Reading an antibody interface with a bacterial ABM domain protein

The target is a bacterial ABM domain-containing protein, with this sequence: MIIILARINVRPEKRRELRLTFQAIVEQLRKERGCLRANFYQAAENENEFLVVEEWATHKDTNDHLASDLITVLIGAGSLMVRPPEIMIHTVNNSKKFGSDYQ

The starting binder is an antibody Fv, with these heavy-chain and light-chain sequences: VH: QVQLVQSGAEVKKPGASVKVSCKASGYTFTSYSMSWVRQAPGQGLEWMGVILLGILTIYAQKLQGRVTMTTDTSTSTAYMELRSLRSDDTAVYYCARGRTTGDAVWGQGTTVTVSS VL: DIQMTQSPSSLSASVGDRVTITCRASEDIIFFLSWYQQKPGKAPKLLIYAASRLATGVPSRFSGSGSGTDFTLTISSLQPEDFATYYCQQGFNGFTFGQGTKLEIK

Computed backbone of the complex, before any changes:
């Protein structure tokens, strides 16, 4: 499983445009092969901070996604941001649900 | 099948405007980005701008202020308007569905001639 | 805007030859580079995307390589239908094209 985290700081006057753009991005992500989850979150403590969380089933599905238009949309949306988005890609070797170890 | 069908050829005078249409079919219009690209006679390809997912528009710096790209999602049609035309705007204008996944689709091209 | 410089601007080659065309970006574009083929009077045709991925229906004699700023298109054995103009295009910031490389029959 692969997790992609994009950390975003929007220019305050562009917040509405960024929100609409990223709502459309996550709708498209959920339709892509191997996308397990895609969400766009606004920080409760700072209305100008956002997080995109993507979960992908396989490395192949992730690499196809990274070669797609949706990544270029995220990069292109940098014009709405204070600084370029910080994108981290995490390879998850093991996952367990909280509490599963007490069985 | 995916198709992009553009409006017909145009002849314009310097100072006029042109608006080229690109009607998409065979796919979900708002799921893809749409680029506009032009090619002057005997010249290379020049990227003009892109509409990302029908929402965010980015223009080439050279054309900023003279170009407007819009969409009508109800008709699955993209538009490119170029204002204050000059003779060096004479070119074939293409719409292209921009995917980096191996399924690029181009319109047939629209010839715009700007002559005095 | 990111500038894309192709080399050479033209070349002559024979059927069966191995051909290499290079493309250099003015900035790091990671792997966001595509290669297009264009024949006179036709719209461009995508050959390679994401630096090295073969587009649908493109023969395996076409290959792409590179990352960062330096990229290469290779045609391993030229066919008669491969004589055309070739363009690179970056997709990292904007979608600017190289100036093109015209491949002619020798």
């Amino acid at each position: 499983m692969i997790i992609i985290l994009a950390r975003i700081n929007v220019r305050p006057e562009k917040r509405r445009e960024l929100r609409l753009t990223f709502q459309a991005i996550v709708e498209q992500l959920r339709k892509e092969r191997g996308c397990l989850r895609a969400n766009f979150y606004q920080a409760a403590e700072n209305e100008n901070e956002f997080l995109v969380v993507e979960e992908w089933a396989t490395h192949k599905d992730t690499n196809d996604h990274l070669a797609s238009d949706l990544i270029t949309v995220l990069i292109g949306a940098g014009s709405l941001m204070v600084r370029p988005p910080e994108i981290m890609i995490h390879t998850v070797n093991n996952s367990k649900k909280f509490g599963s170890d007490y069985q | 099948q995916v198709q992009l069908v553009q409006s017909g050829a145009e002849v314009k005078k310097p100072g006029a405007s042109v608006k080229v249409s690109c009607k998409a079919s065979g796919y979900t219009f708002t799921s893809y980005s749409m680029s506009w690209v032009r090619q002057a006679p005997g010249q290379g390809l020049e990227w003009m701008g892109v509409i990302l997912l029908g929402i965010l528009t980015i223009y080439a710096q050279k054309l900023q202020g003279r170009v407007t790209m819009t969409t009508d999602t109800s008709t699955s049609t993209a538009y490119m308007e170029l204002r204050s035309l000059r003779s060096d705007d004479t070119a074939v204008y293409y719409c292209a569905r921009g995917r980096t996944t191996g399924d690029a689709v181009w319109g047939q091209g629209t010839t715009v001639t700007v002559s005095s | 805007d990111i500038q894309m410089t192709q080399s050479p601007s033209s070349l002559s080659a024979s059927v069966g030859d191995r051909v290499t065309i290079t493309c250099r970006a003015s900035e790091d574009i990671i792997f966001f580079l595509s290669w297009y083929q264009q024949k006179p009077g036709k719209a461009p045709k995508l050959l390679i995307y994401a630096a090295s991925r073969l587009a649908t229906g493109v023969p395996s004699r076409f290959s792409g390589s590179g990352s960062g700023t330096d990229f290469t298109l290779t045609i391993s054995s030229l066919q008669p239908e491969d004589f055309a103009t070739y363009y690179c295009q970056q997709g990292f910031n904007g979608f600017t094209f190289g100036q093109g490389t015209k491949l002619e029959i020798k």

The site is mostly helical. On the target, Thr21, Ala24, Ile25, Gln28 and Val73 face the heavy-chain CDR-H2, while Glu32, Ser68 and Asp69 face CDR-H3. The light chain covers target Asn63, Asp64, Leu66, Ala67, Ile71, Thr72 and Ile75. Numbering runs sequentially along each chain, without an antibody scheme. All structures here are predictions, and all outcomes are computed from them rather than measured.

Trial 1 makes two edits, heavy-chain Thr100→Gly in CDR-H3 and light-chain Phe31→Tyr in CDR-L1. The threonine rests against target Ser68, and the phenylalanine against target Leu66. The pair is predicted to be helpful and becomes the current lead. The backbone of Gly100 hydrogen-bonds to target Asp69, while Tyr31 keeps the Leu66 contact and adds a hydrogen bond to that residue's backbone. A flexible glycine and an added hydroxyl could each help, and their shares cannot be separated.

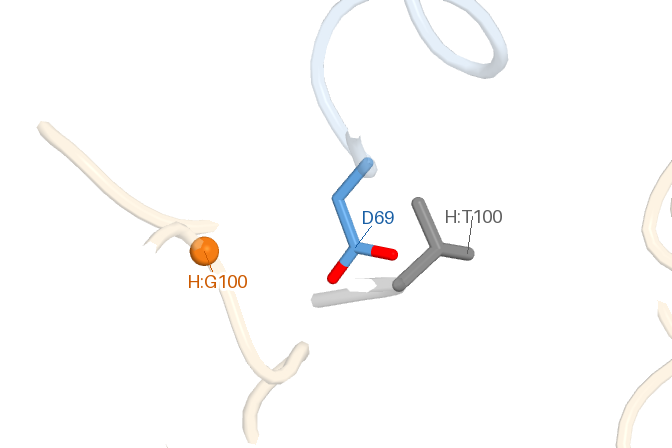
Heavy-chain Thr100→Gly near target Asp69, with the old binder laid onto the new pose, the old side chain gray, the new one orange and target residues blue. Here and below, any dashes link polar atoms that lie close in one sampled model; a bond that most other predictions lack is treated as absent in the text.

Trial 2 tests light-chain Phe32→Leu, where the ring lies against target Ile71, Thr72 and Ile75. The edit is predicted to be harmless but no improvement, so it is not kept. Leucine holds Ile71 and Thr72 and loses Ile75, suggesting that a smaller hydrophobic side chain can do most of this job.

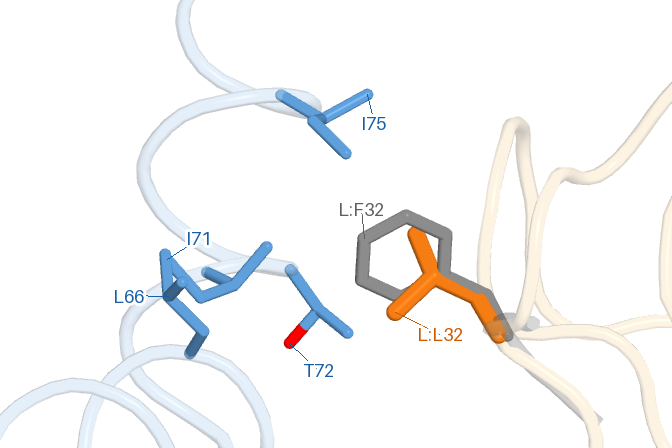
Light-chain Phe32→Leu with target Leu66, Ile71, Thr72 and Ile75.

Trial 3 makes light-chain Tyr49→Phe at a framework position that only grazes target Ala67. The calculation has no clear preference, and tyrosine stays. Phenylalanine sits more fully against Ala67, but neither this nor the missing hydroxyl seems to matter much.

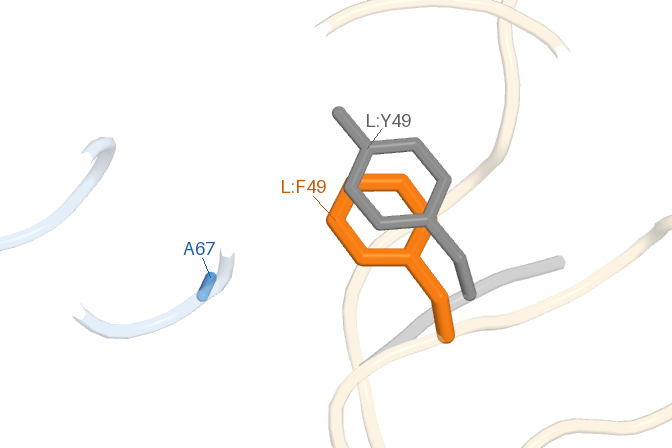
Light-chain Tyr49→Phe beside target Ala67.

Trial 4 combines light-chain Tyr31→Met, Tyr49→Ile and Arg53→Tyr. Tyr31 bonds to the backbone of target Leu66, and Tyr49 brushes Ala67. Arg53, in CDR-L2, forms a salt bridge with target Asp64, bonds to the Asn63 backbone and leans on Ala67. The variant is predicted to bind far worse and is discarded. It cannot be placed reliably on the target, so its contacts are unknown. Removing both the Tyr31 hydroxyl and the Arg53 charge is a plausible cause, though no single edit can be blamed.

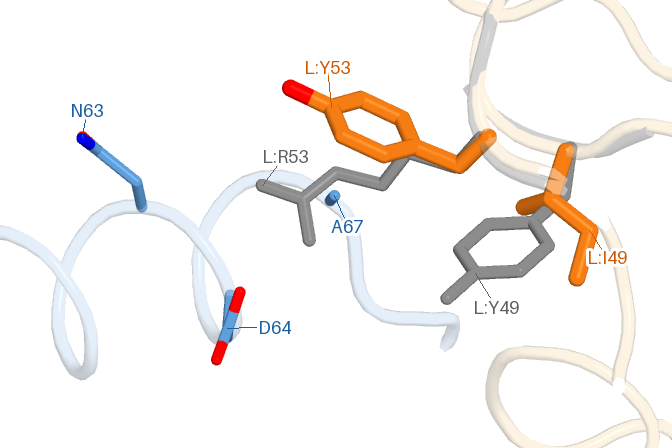
Light-chain Arg53→Tyr and Tyr49→Ile, laid onto the earlier design's pose, with target Asn63, Asp64 and Ala67.

Trial 5 pairs heavy-chain Gly100→Ser with light-chain Gly91→Ser in CDR-L3. Gly100 has its backbone bond to target Asp69, and Gly91 is in marginal contact with target Thr72. The result is level by the score, and the current lead stands. Ser100 only skims Ser68 and Asp69, and Ser91 remains at the fringe of Thr72. Small residues appear tolerated here, and the Gly100 bond may be dispensable.

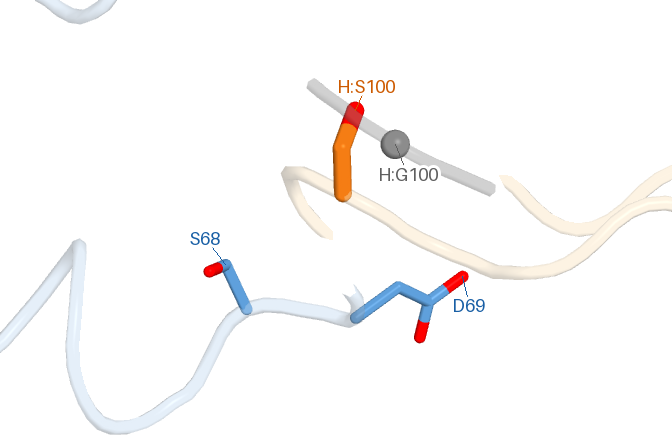
Heavy-chain Gly100→Ser with target Ser68 and Asp69.

Trial 6 introduces heavy-chain Gly98→Arg in CDR-H3 and light-chain Tyr49→Arg. The old residues make only faint contact with target Asp69 and Ala67, respectively. The calculation disfavors the pair, which is dropped. Arg49 bonds to the Ala67 backbone, but Arg98 merely grazes Asp69 and Thr72. Heavy-chain Ile55 gains target Ala24, while heavy-chain Ser31 loses its hydrogen bond to Gln28 and heavy-chain Leu53 loses Ala24 and Ile25. Accommodating the long side chains may disturb the fit elsewhere.

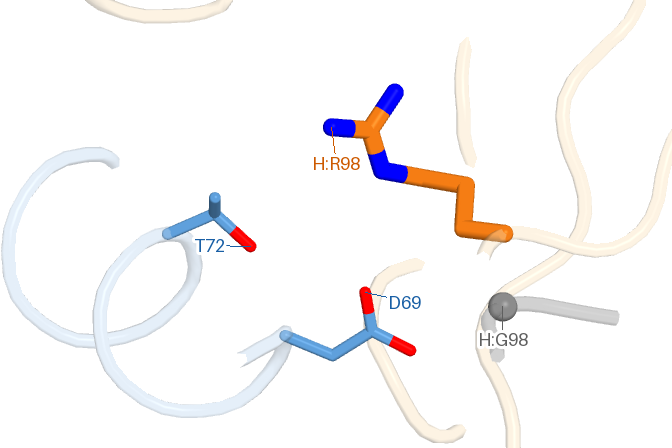
Heavy-chain Gly98→Arg with target Asp69 and Thr72.

Trial 7 makes heavy-chain Leu52→Arg in CDR-H2, with light-chain Arg53→Lys and Phe92→Trp. Leu52 lies against target Val73 and Gly76, Arg53 has its links to Asn63, Asp64 and Ala67, and Phe92 covers Ile75. This set is far inferior by the score and is abandoned. No dependable pose emerges. A charge on the nonpolar Val73 surface is a likely cost, but lysine's different bonding geometry or tryptophan's bulk could also contribute.

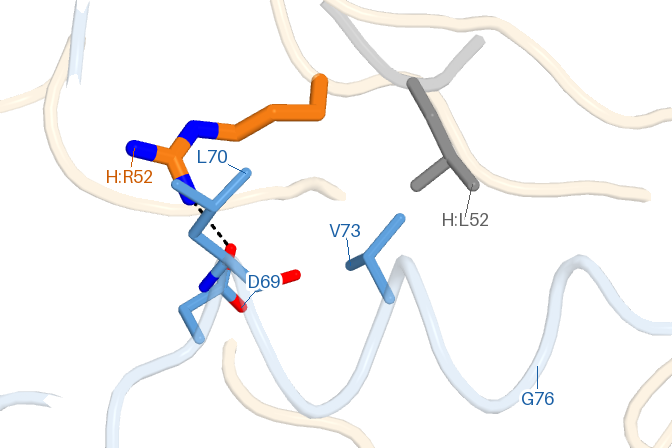
Heavy-chain Leu52→Arg with target Asp69, Leu70, Val73 and Gly76.

Trial 8 combines heavy-chain Gly98→Arg with light-chain Phe32→Lys. The glycine is just within reach of target Asp69, and the phenylalanine covers Ile71, Thr72 and Ile75. The edits are predicted to be harmful together and are not retained. The pose shifts: Arg98 forms a salt bridge with Asp69, and Lys32 leaves the hydrophobic patch to bond with the backbones of target Leu66 and Ser68. Heavy-chain Ser31 again loses Gln28. The new polar bonds apparently fail to repay what is given up.

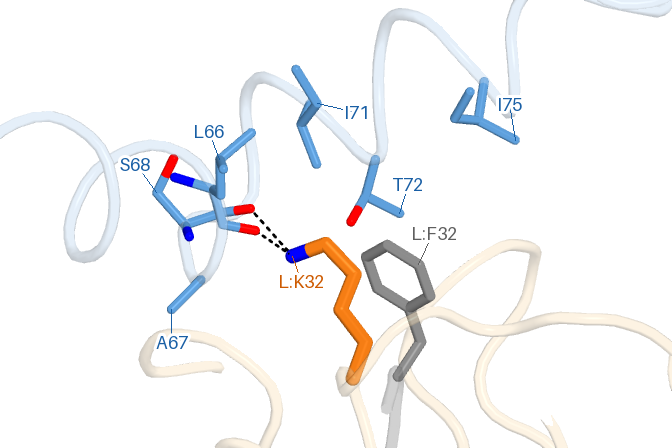
Light-chain Phe32→Lys with target Leu66, Ala67, Ser68, Ile71, Thr72 and Ile75.

Trial 9 tests heavy-chain Arg99→Tyr in CDR-H3. In the current lead, the arginine contacts target Ser68, bonds to the Ala67 backbone, and holds Asp69 through both a salt bridge and its own backbone. The calculation favors the edit, and it joins the current lead. Tyrosine gives up the salt bridge but keeps the Ala67 bond, lies against Ser68 and Asp69, and hydrogen-bonds to Thr72. Nearby, heavy-chain Ser33 gains a bond to Asp69, and the CDR-H2 contacts rearrange. A ring with a polar tip probably fits this surface better than a flexible charged chain.

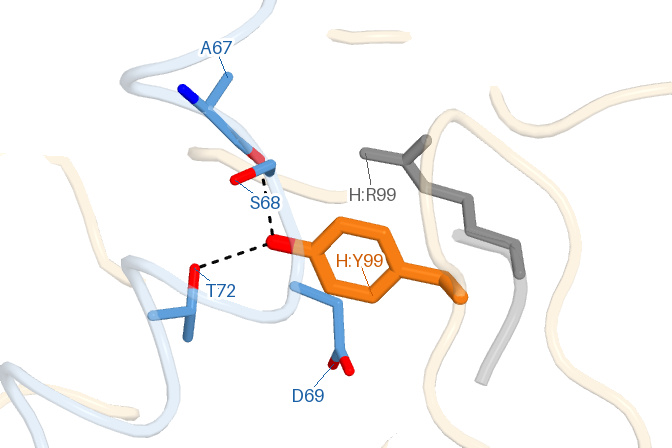
Heavy-chain Arg99→Tyr with target Ala67, Ser68, Asp69 and Thr72.

Trial 10 makes heavy-chain Leu52→Phe and Gly100→Arg, with light-chain Gly91→Gln. Leu52 now touches target Leu70, Val73 and Leu74, Gly100 bonds backbone to backbone with Asp69, and Gly91 grazes Thr72, Ile75 and Gly76. The variant is predicted to bind better, and the current lead takes on all three edits. Arg100 forms salt bridges with target Glu32 and Asp69 and lies along Leu70. Phe52 spreads over Thr72, Val73 and Gly76, while Gln91 hardly engages Thr72. Heavy-chain Leu53, Leu56 and Ile58 also gain contact with Val73, Ala77 and Gly76, respectively. Charge pairing and broader packing are both plausible explanations, and this trial cannot divide the credit.

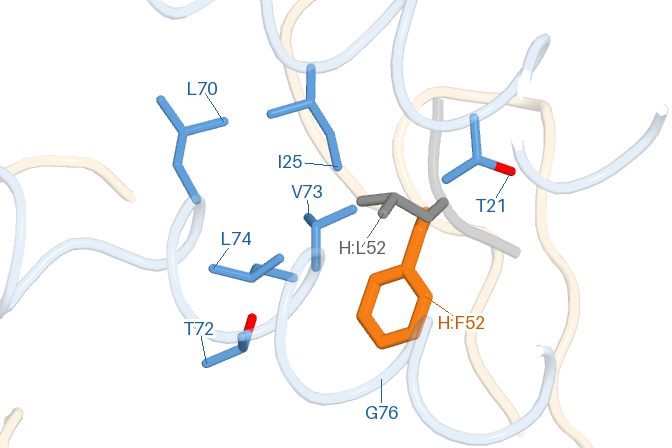
Heavy-chain Leu52→Phe with target Thr21, Ile25, Leu70, Thr72, Val73, Leu74 and Gly76.

Trial 11 combines heavy-chain Leu53→Asp and Gly98→Glu with light-chain Tyr49→Asn. Leu53 nestles among target Ala24, Ile25, Gln28 and Val73, Gly98 borders Asp69, and Tyr49 now rests on Ala67. The calculation strongly disfavors the set, and the current lead is unchanged. The predicted placement is too uncertain to yield contacts. Likely liabilities include an acid in a largely hydrophobic niche and another beside target Asp69, although neither is tested alone.

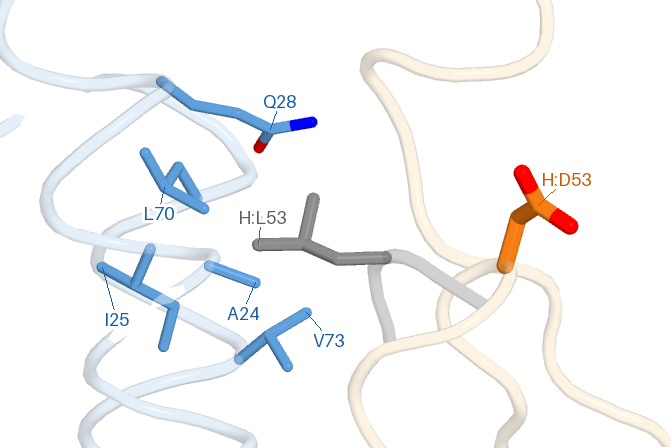
Heavy-chain Leu53→Asp with target Ala24, Ile25, Gln28, Leu70 and Val73.

Trial 12 makes only heavy-chain Arg100→Thr, replacing the residue that bridges target Glu32 and Asp69 and touches Leu70. The edit is predicted to be harmful, so arginine stays. Threonine just brushes Asp64 and Ser68, and neighboring heavy-chain Tyr99 loses part of its hold on Asp69. This single edit shows that Arg100 contributes to the prediction, probably by reaching the acidic pair and steadying the loop.

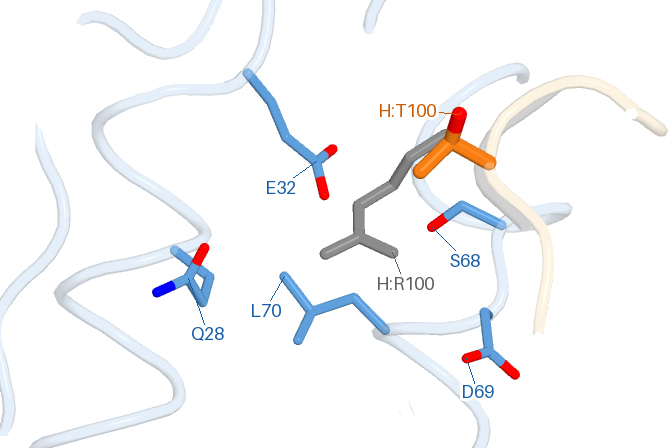
Heavy-chain Arg100→Thr with target Gln28, Glu32, Ser68, Asp69 and Leu70.

Trial 13 makes heavy-chain Ile55→Tyr and Arg100→Phe, with light-chain Phe32→Ile. Ile55 touches target Leu20, Arg100 pairs with Glu32 and Asp69, and Phe32 covers Ile71, Thr72 and Ile75. The variant is predicted to bind much worse and is set aside. It finds no convincing position on the target. Phenylalanine cannot form the salt bridges, which probably explains part of the decline, while the roles of the other edits remain unresolved.

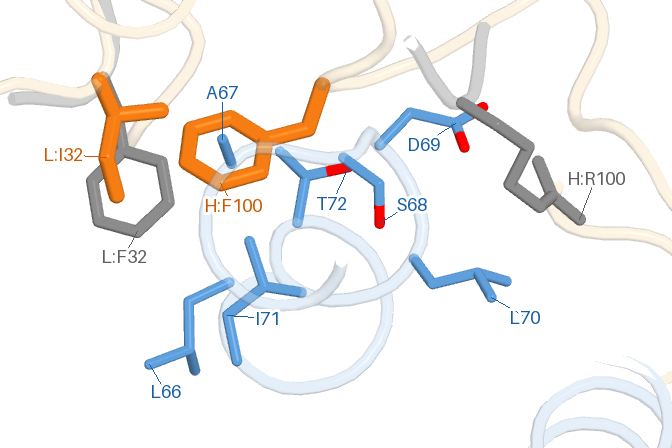
Heavy-chain Arg100→Phe and light-chain Phe32→Ile, laid onto the earlier design's pose, with target residues Leu66 through Thr72.

Trial 14 makes heavy-chain Tyr32→Trp and Ser33→Pro in CDR-H1, with heavy-chain Gly98→Leu. All three old residues lightly touch target Asp69, and Ser33 also grazes Val73. The combination is markedly inferior by the score and is not kept. Each new residue nevertheless finds a partner: Trp32 meets target Gln28, Pro33 meets Val73, and Leu98 lies against Asp69 and bonds to it through its backbone. Meanwhile, heavy-chain Phe52 trades Thr72 and Gly76 for Ile25, and heavy-chain Leu53 loses Val73. Added bulk or proline's rigidity may displace CDR-H2, though the contacts do not fully explain so large a drop.

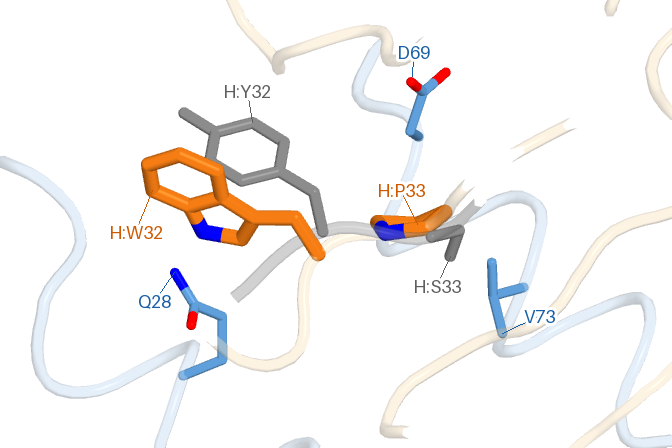
Heavy-chain Ser33→Pro and Tyr32→Trp with target Gln28, Asp69 and Val73.

Trial 15 pairs heavy-chain Tyr32→His with heavy-chain Arg100→Tyr. Tyr32 is at the edge of target Asp69, and Arg100 holds Glu32, Asp69 and Leu70. The calculation disfavors the pair, leaving the current lead in place. His32 makes no consistent contact, Tyr100 lies against Ser68 and Leu70, and heavy-chain Ser31 loses its bond to Gln28. Packing at position 100 seems an inadequate substitute for charge, although histidine may share the cost.

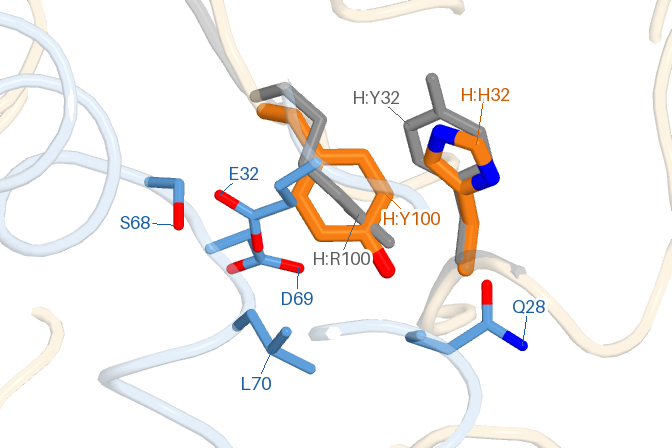
Heavy-chain Arg100→Tyr and Tyr32→His with target Gln28, Glu32, Ser68, Asp69 and Leu70.

Trial 16 combines heavy-chain Tyr99→Asn and Arg100→Tyr. Tyr99 rests against target Ser68 and Asp69 and bonds to Asp69 through its backbone, while Arg100 bridges Glu32 and Asp69 and touches Leu70. The variant is predicted to bind worse and is dropped. Asn99 preserves the backbone bonds but loses the ring's packing, and Tyr100 contacts Asp69 and Leu70 without salt bridges. Either loss could account for the result.

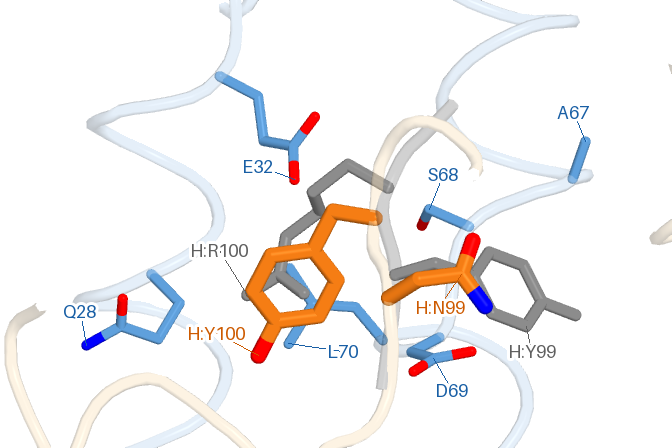
Heavy-chain Arg100→Tyr and Tyr99→Asn with target Gln28, Glu32, Ala67, Ser68, Asp69 and Leu70.

The best design overall comes from trial 10. Relative to the start, it carries heavy-chain Leu52→Phe, Arg99→Tyr and Thr100→Arg, and light-chain Phe31→Tyr and Gly91→Gln. It is predicted to bind far better than the starting antibody, with a confidently modelled interface.

Its sequences are: VH: QVQLVQSGAEVKKPGASVKVSCKASGYTFTSYSMSWVRQAPGQGLEWMGVIFLGILTIYAQKLQGRVTMTTDTSTSTAYMELRSLRSDDTAVYYCARGYRTGDAVWGQGTTVTVSS VL: DIQMTQSPSSLSASVGDRVTITCRASEDIIYFLSWYQQKPGKAPKLLIYAASRLATGVPSRFSGSGSGTDFTLTISSLQPEDFATYYCQQQFNGFTFGQGTKLEIK

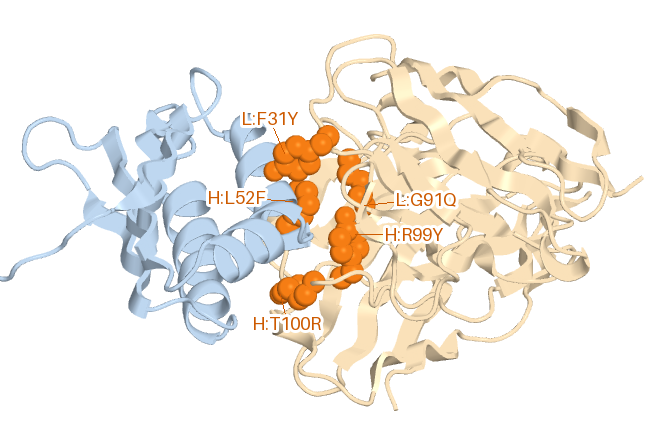
The whole final complex, with the target pale blue, the binder pale orange and the side chains that differ from the start as orange spheres.

Against this target, the predictions favor a positive charge that reaches Glu32 and Asp69, supplied by heavy-chain Arg100, beside a tyrosine at heavy-chain position 99 covering Ser68 and Asp69. These choices have the clearest support from single edits. The favored design also lays hydrophobic heavy-chain residues 52, 53, 55, 56 and 58 across the target's helices, around Leu20, Ala24, Ile25, Val73, Gly76 and Ala77, with heavy-chain Ser31 bonding to Gln28.

On the light chain, the predictions favor keeping Tyr31 at the target's Leu66 backbone, Arg53 at Asp64, and hydrophobic residues 32 and 92 over Ile71, Thr72 and Ile75. Leucine serves about as well as phenylalanine at position 32, and phenylalanine as well as tyrosine at position 49. The predictions disfavor removing the charge at heavy-chain position 100 and, on the weaker evidence of combined edits, putting charges on the hydrophobic patches or replacing heavy-chain Gly98 with a large side chain.